# A nanobody against an Erythrobacteraceae chitooligosaccharide deacetylase

A glycine just past the end of a helix was the landmark of this site, leaving a stretch of backbone with no side chain to cover it. The target was a chitooligosaccharide deacetylase from Erythrobacteraceae, possibly a single domain of it, and the binder was a nanobody. Every structure and change in binding here was computed, not measured.

Target sequence: MRRVVLNLHGLGEPHDGVEADERPYWLSFEAFDALLSRIAASGEIGRYEWTFDDGNASDLVAARRLAELGIAARFFVLAGRLDQLHYLRRNDLAELRELGMTVGLHGRSHIDWRSCSRAQLIDETIAARAEIASAVGTPVEEVAIPFGAYDRRVLGWLRQCGFTRIHTSDGGALSDPAAPIWNRTSLRSDMAQAELEALLAGRWSPVQRLRQTLGTLHRRHIA

Starting nanobody: QVQLQESGGGLVQAGGSLRLSCAASGTISSLLGIGWYRQAPGKQREWVAGIRNDGIIKYADFVKGRFTISRDNAKNTVFLQMNSLKPEDTAVYYCNRLGWNFRPPRGPWGKGTQVTVSS

Backbone model:
Amino acid sequence: MRRVVLNLHGLGEPHDGVEADERPYWLSFEAFDALLSRIAASGEIGRYEWTFDDGNASDLVAARRLAELGIAARFFVLAGRLDQLHYLRRNDLAELRELGMTVGLHGRSHIDWRSCSRAQLIDETIAARAEIASAVGTPVEEVAIPFGAYDRRVLGWLRQCGFTRIHTSDGGALSDPAAPIWNRTSLRSDMAQAELEALLAGRWSPVQRLRQTLGTLHRRHIA
Amino acid sequence: QVQLQESGGGLVQAGGSLRLSCAASGTISSLLGIGWYRQAPGKQREWVAGIRNDGIIKYADFVKGRFTISRDNAKNTVFLQMNSLKPEDTAVYYCNRLGWNFRPPRGPWGKGTQVTVSS
């Protein structure tokens, strides 16, 4: 059975700093707990990989709840937002490590990497990676691309940087868990229940699958 | 869920050795780690050893260097090498996901593998 890589963002009420188009990616704590309890009780824990973007302060609450159930997760943080109000502190990264969680890179400032100069890209990836690794006390080997916005240049750059796992937001079930690129499905608070059920079951219509495949090929090979 | 299957138990004389296997079907990257647990007649299930996905290994105090936990990623299998066995080690041995702070998870549990150490 193919795995599904879940991508979450903040939990609770979005704070004033959250952009309007990002607010639907915040789930209530109740919705998160219900999803987590369902998966933990289902005998399907191993079918799901849990990831969180942006380094929101709620990530620590999520990590503690996941750890109580013996479930691993990946937390992709922004170097430029550590220690800021509503975001993880550097000391929180050590707690994530102690819980057995993985800390990964989400860049520095949450900007579109397709538009970055080389100097900006170095700052967003190599420099930010080093800062996060220093704070957490372990190597940072995985990266999640801001906005899921990549092209062939961005993807090639991340490979050159030596990231062993690159997380996209291309959707669909994970086709090859051994591959260095993992497609993820972002959860939204405004999803219809039937849509959520289909996502969790890894069931996408033939049209949706074709659209996703063509978009992925375009992003990886043409742009 | 990840399905875990215990094997390798048996009857052995005190001082002897056994090697238990925990074969995983499915991915273990979704779990914090794998633990070995045991339950003797009339006692509560207790943690024996654990190996986290990040490589951190811990043992219960009663192990006292007699047991070694290891992982073979190619076989997707976690082992418990048990040496210098004592009659007190007689129990059904289970593997499961590693619970928080190395405590036994609530479930689900497999059938386990019986280890019997004769004096």

Numbering is sequential along each chain, with no antibody scheme. The glycine was target G70. Each candidate carried binder replacements made on the parent sequence, meaning the best design up to then.

## CDR1 and CDR3 around the glycine loop

L32I, compared with the parent sequence, was predicted to reduce affinity sharply. In CDR1, L32 had rested against target A67, G70, I71, A72, G100 and M101, with a backbone hydrogen bond to G70. The candidate had no reliable pose. Isoleucine branches closer to the backbone than leucine, but the contacts did not explain so large a loss.

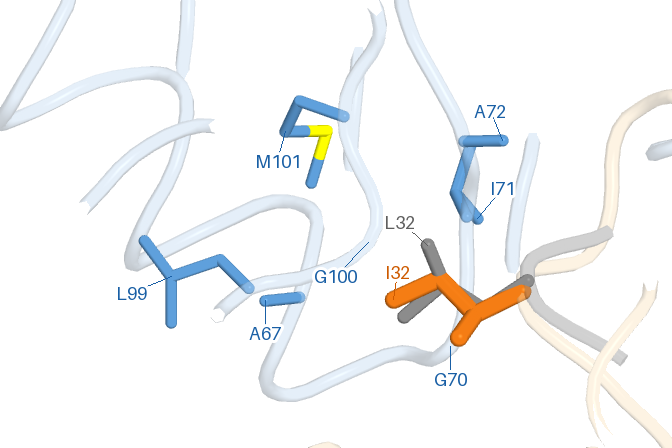
L32I near target A67, G70, I71, A72 and M101, with the old side chain gray, the new one orange and target residues blue. Dashes in these pictures mark polar contacts in a single prediction; the discussion ignores those that don't recur across predictions.

F102G weakened predicted binding. Neither residue made lasting target contact from this CDR3 position, so the interface offered no explanation. Glycine may have loosened the loop.

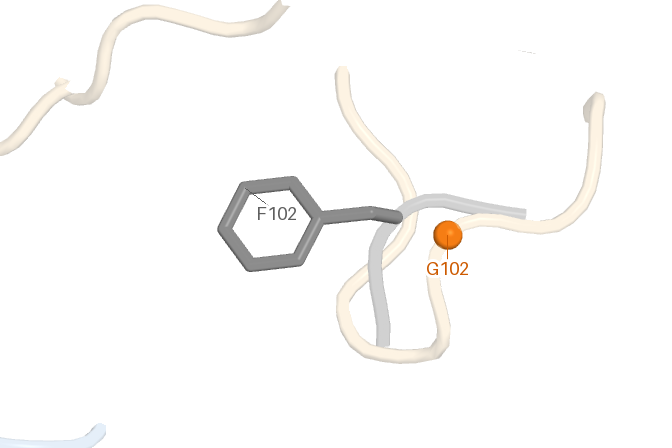
F102G, with the old binder laid onto the new pose and no target residue near enough to draw.

If I had to sum up the prediction for R97Q, it would be much worse. The binder's R97, in CDR3, had lain against target I45 and hydrogen-bonded to the backbone of L69, at a helix end. Glutamine is shorter and uncharged, which may be why no convincing pose emerged. The starting design remained the parent sequence.

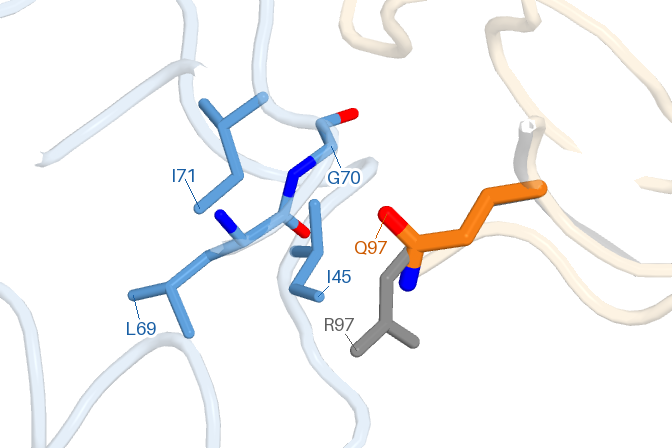
R97Q laid onto the earlier pose, near target I45, L69, G70 and I71.

## CDR1 along the target's strand and loop

T27N+S30L was predicted to lower affinity. N27 kept the contact with target R3 and added a hydrogen bond to E49. L30 kept the backbone bond to A72 and leaned on G46 and E49. Between them, however, binder S29 lost its hydrogen bonds to R3 and E49. That loss plausibly outweighed the gains, though neither replacement could be blamed alone.

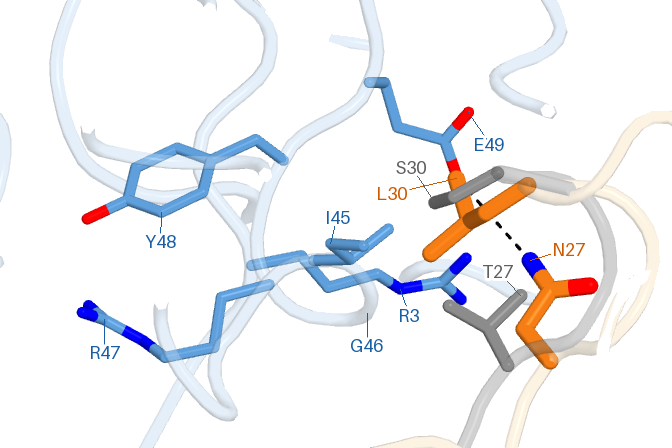
T27N+S30L near target R3, I45, G46 and E49.

T27K greatly weakened binding in the model and left no dependable pose. T27 had sat against target R3, so lysine probably brought two positive charges too close together.

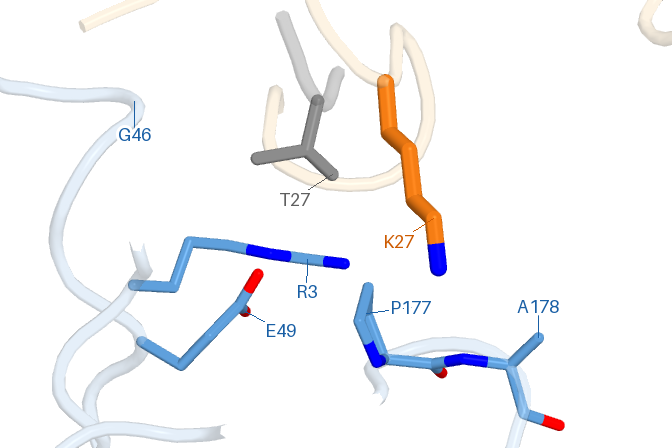
T27K laid onto the earlier pose, near target R3, G46 and E49.

In a word, the prediction for S30N+L32I was better. N30 retained the backbone bond to target A72, nestled against G46, and added hydrogen bonds to the backbone of I45, G46 and Y48. I32 reproduced leucine's contacts except for M101. Since L32I alone had fared so poorly, the gain pointed to asparagine, whose amide can both donate and accept hydrogen bonds. This became the parent sequence.

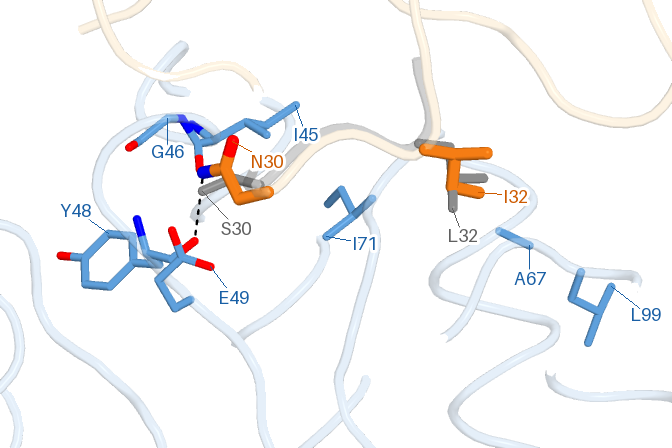
S30N+L32I near target I45, G46, Y48, A67 and I71.

L31V+I32M was expected to cut affinity severely relative to that parent sequence. L31 had only grazed target I45, G70 and A72, whereas I32 had covered the glycine loop. With a shorter residue at 31 and a more flexible one at 32, no clear pose formed, and the two effects could not be separated.

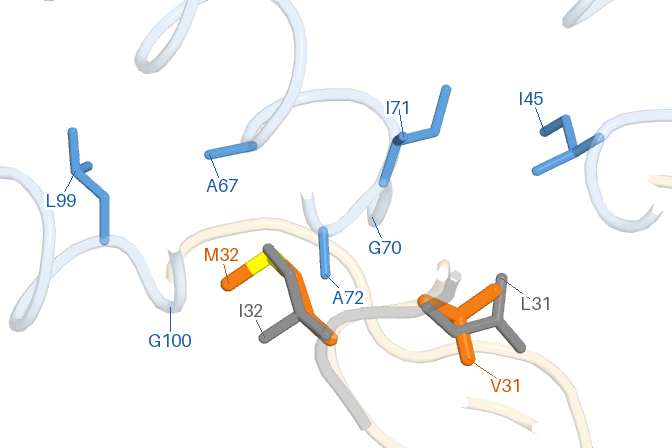
L31V+I32M near target I45, A67, G70, I71 and A72.

## CDR2 and CDR3 at the helix ends

R52T made modelled binding far weaker, with no trustworthy pose. From CDR2, R52 had hydrogen-bonded to the backbone of the target's R97 and E98. Carbonyls near a helix end suit arginine's long reach and positive charge, and threonine presumably could not replace either.

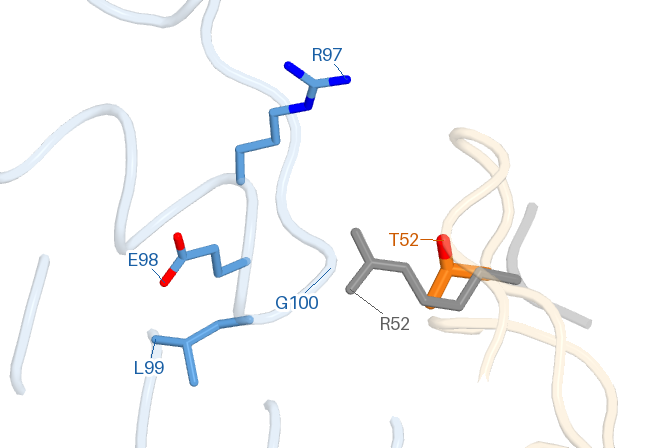
R52T near target R97, E98, L99 and G100.

My verdict on the prediction for R52K+R97G was much worse. Both binder arginines had been bonding to target backbone, and the candidate had no settled pose without them. Lysine kept the charge at 52, but with position 97 also stripped, this was no clean test of lysine.

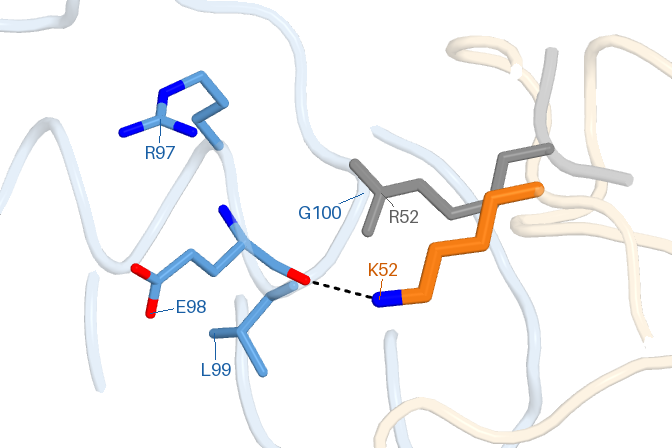
R52K near target R97, E98, L99 and G100.

W100A was predicted to enhance affinity over the parent sequence. The CDR3 tryptophan had pressed on target A67, E68 and L99. Alanine kept only A67 but formed a backbone hydrogen bond with it, and binder R106 gained one with E68, while N30 lost its bond to G46. Removing the ring apparently let CDR3 approach the helix backbone more closely. W100A was carried forward.

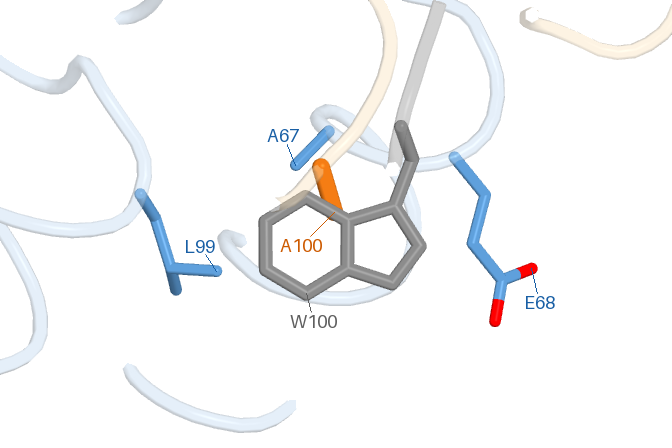
W100A near target A67, E68 and L99.

## CDR1 and CDR2 across the adjoining loops

I32L had essentially no effect on predicted binding. Leucine made the same contacts as isoleucine plus target M101, and binder T27 gained a hydrogen bond to R3. With N30 and A100 present, either isomer seemed to serve, so the earlier L32I result evidently depended on its background. I32 stayed.

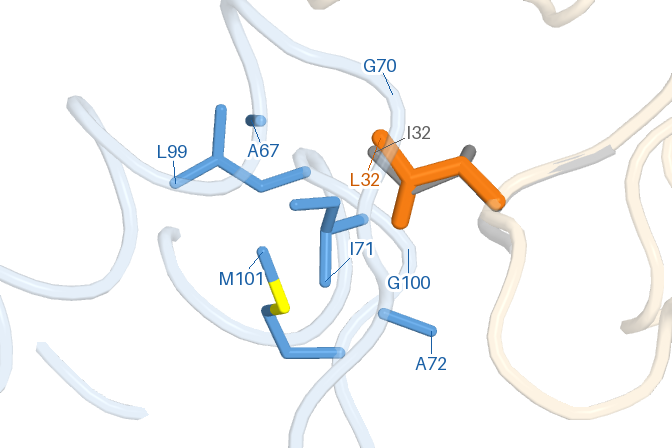
I32L near target A67, G70, I71, A72 and M101.

For L31T, the word for the prediction was neutral. Threonine still brushed target G70 and A72 but no longer I45, while binder T27 gained a hydrogen bond to R3 and contact with G46. Position 31 seemed to contribute little directly, and the parent sequence was kept.

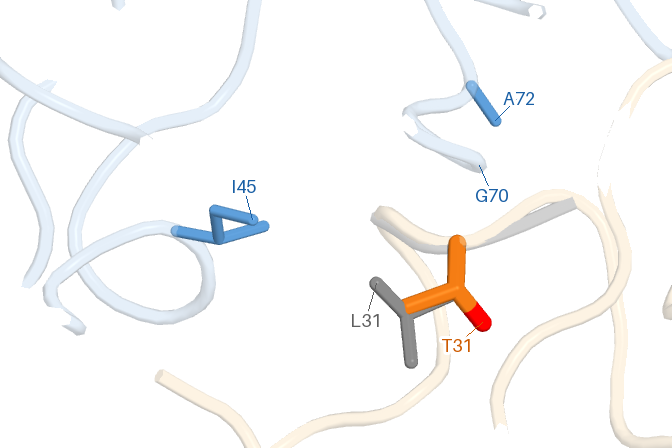
L31T near target I45, G70 and A72.

R52L was predicted to reduce affinity drastically, and its placement was uncertain. Leucine's side chain cannot hydrogen-bond to the backbone of target R97 and E98. Together with R52T, this suggested that neither a small polar group nor hydrophobic bulk could stand in for arginine.

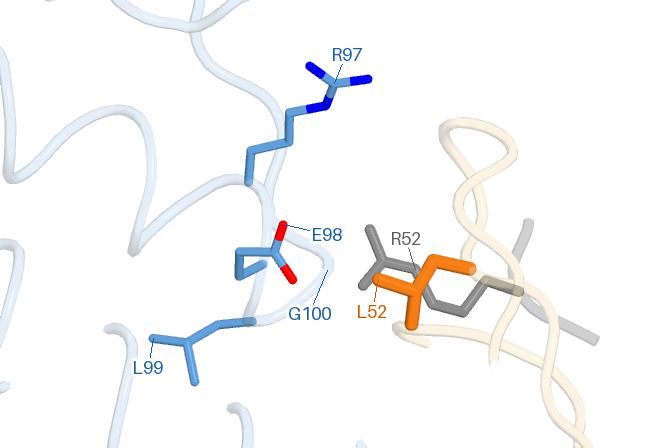
R52L near target R97, E98, L99 and G100.

## The loops around target I45 and A67

L31I+G99A improved computed binding. Both positions still touched only lightly, with I31 adding target I71 and A99, in CDR3, adding E68. Elsewhere, binder T27 bonded to R3, N30 recovered its bond to G46 and binder R97 picked up contact with I45, although R106 lost its bond to E68. The benefit may have come from a subtle reseating of the loops, with neither replacement isolated. Both entered the parent sequence.

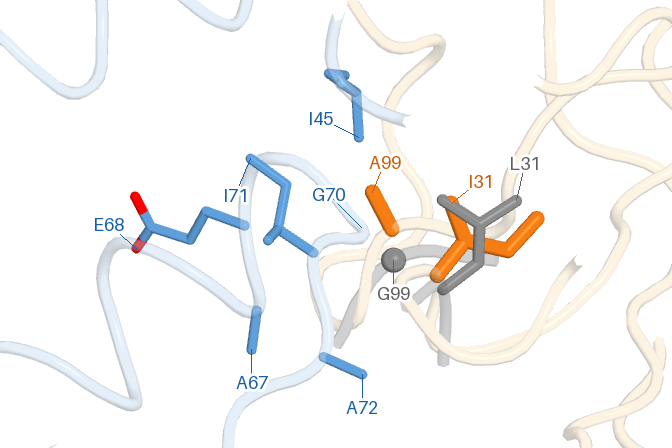
L31I+G99A near target I45, A67, E68, G70, I71 and A72.

Summed up in a word, G107V was predicted to be better. Glycine in CDR3 had just skimmed target A40, whereas valine settled onto I45, probably shielding some of its hydrophobic surface. Binder A99 now packed against E68 and P105 against L69. The binder's R97 shifted its hydrogen bond from the L69 backbone to that of G70, and T27 lost its bond to R3. V107 was retained.

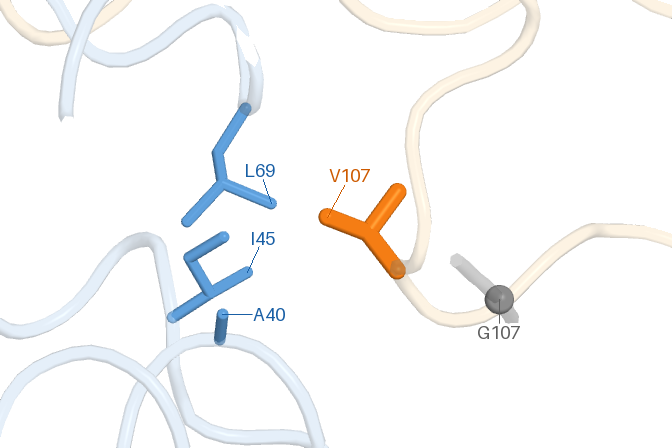
G107V near target A40, I45 and L69.

R52P+A100G was expected to lower affinity greatly compared with the parent sequence. P52 made no stable target contact. The binder's G100 kept the backbone bond to A67 but lost the packing there, and P108 came away from target A41. Losing arginine fit the earlier results at 52, but the glycine's share remained unknown.

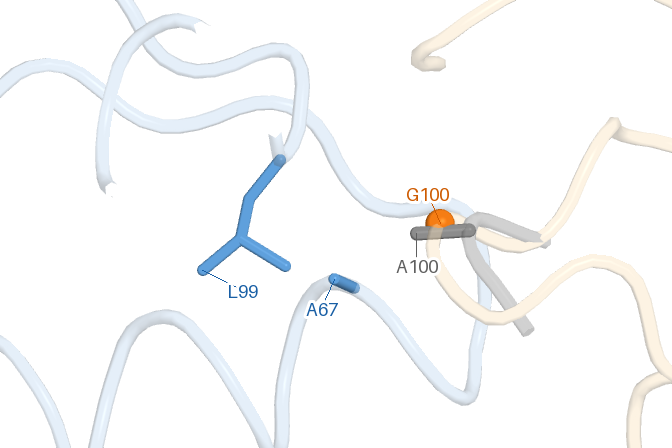
A100G near target A67 and L99.

## The whole interface

The best design carried S30N+L31I+L32I+G99A+W100A+G107V. It was predicted to bind far better than the start, with a confidently modelled interface.

Final nanobody: QVQLQESGGGLVQAGGSLRLSCAASGTISNIIGIGWYRQAPGKQREWVAGIRNDGIIKYADFVKGRFTISRDNAKNTVFLQMNSLKPEDTAVYYCNRLAANFRPPRVPWGKGTQVTVSS

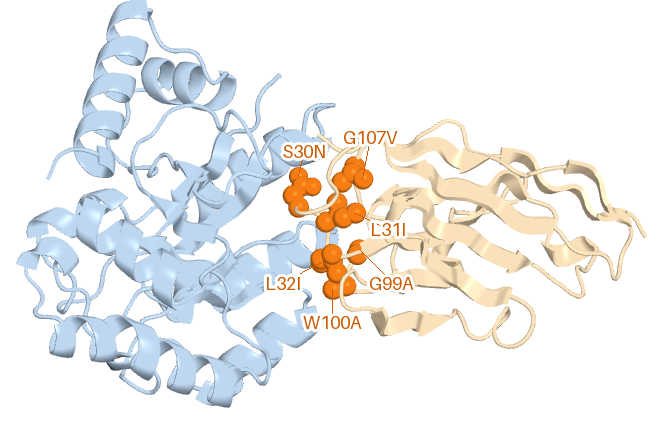
The final complex, with the target pale blue, the binder pale orange and side chains that differ from the start as orange spheres.

The predictions favored a binder that hydrogen-bonded to this target's exposed backbone. That meant asparagine at binder 30 for target G46 and Y48, arginine at 52 for target R97 and E98, and arginine at 97 for the L69 and G70 turn. Binder S29 supplied polar contacts to R3 and E49.

Around those bonds, they favored modest hydrophobic side chains: isoleucine or leucine at 32 over the glycine loop when N30 was present, alanine at 100 against A67, and valine at 107 on I45. I31 and A99 were supported only as a pair. They disfavored giving up either binder arginine, placing lysine at 27 beside target R3, keeping tryptophan at 100, and swapping F102 for glycine, even though that phenylalanine made no steady target contact.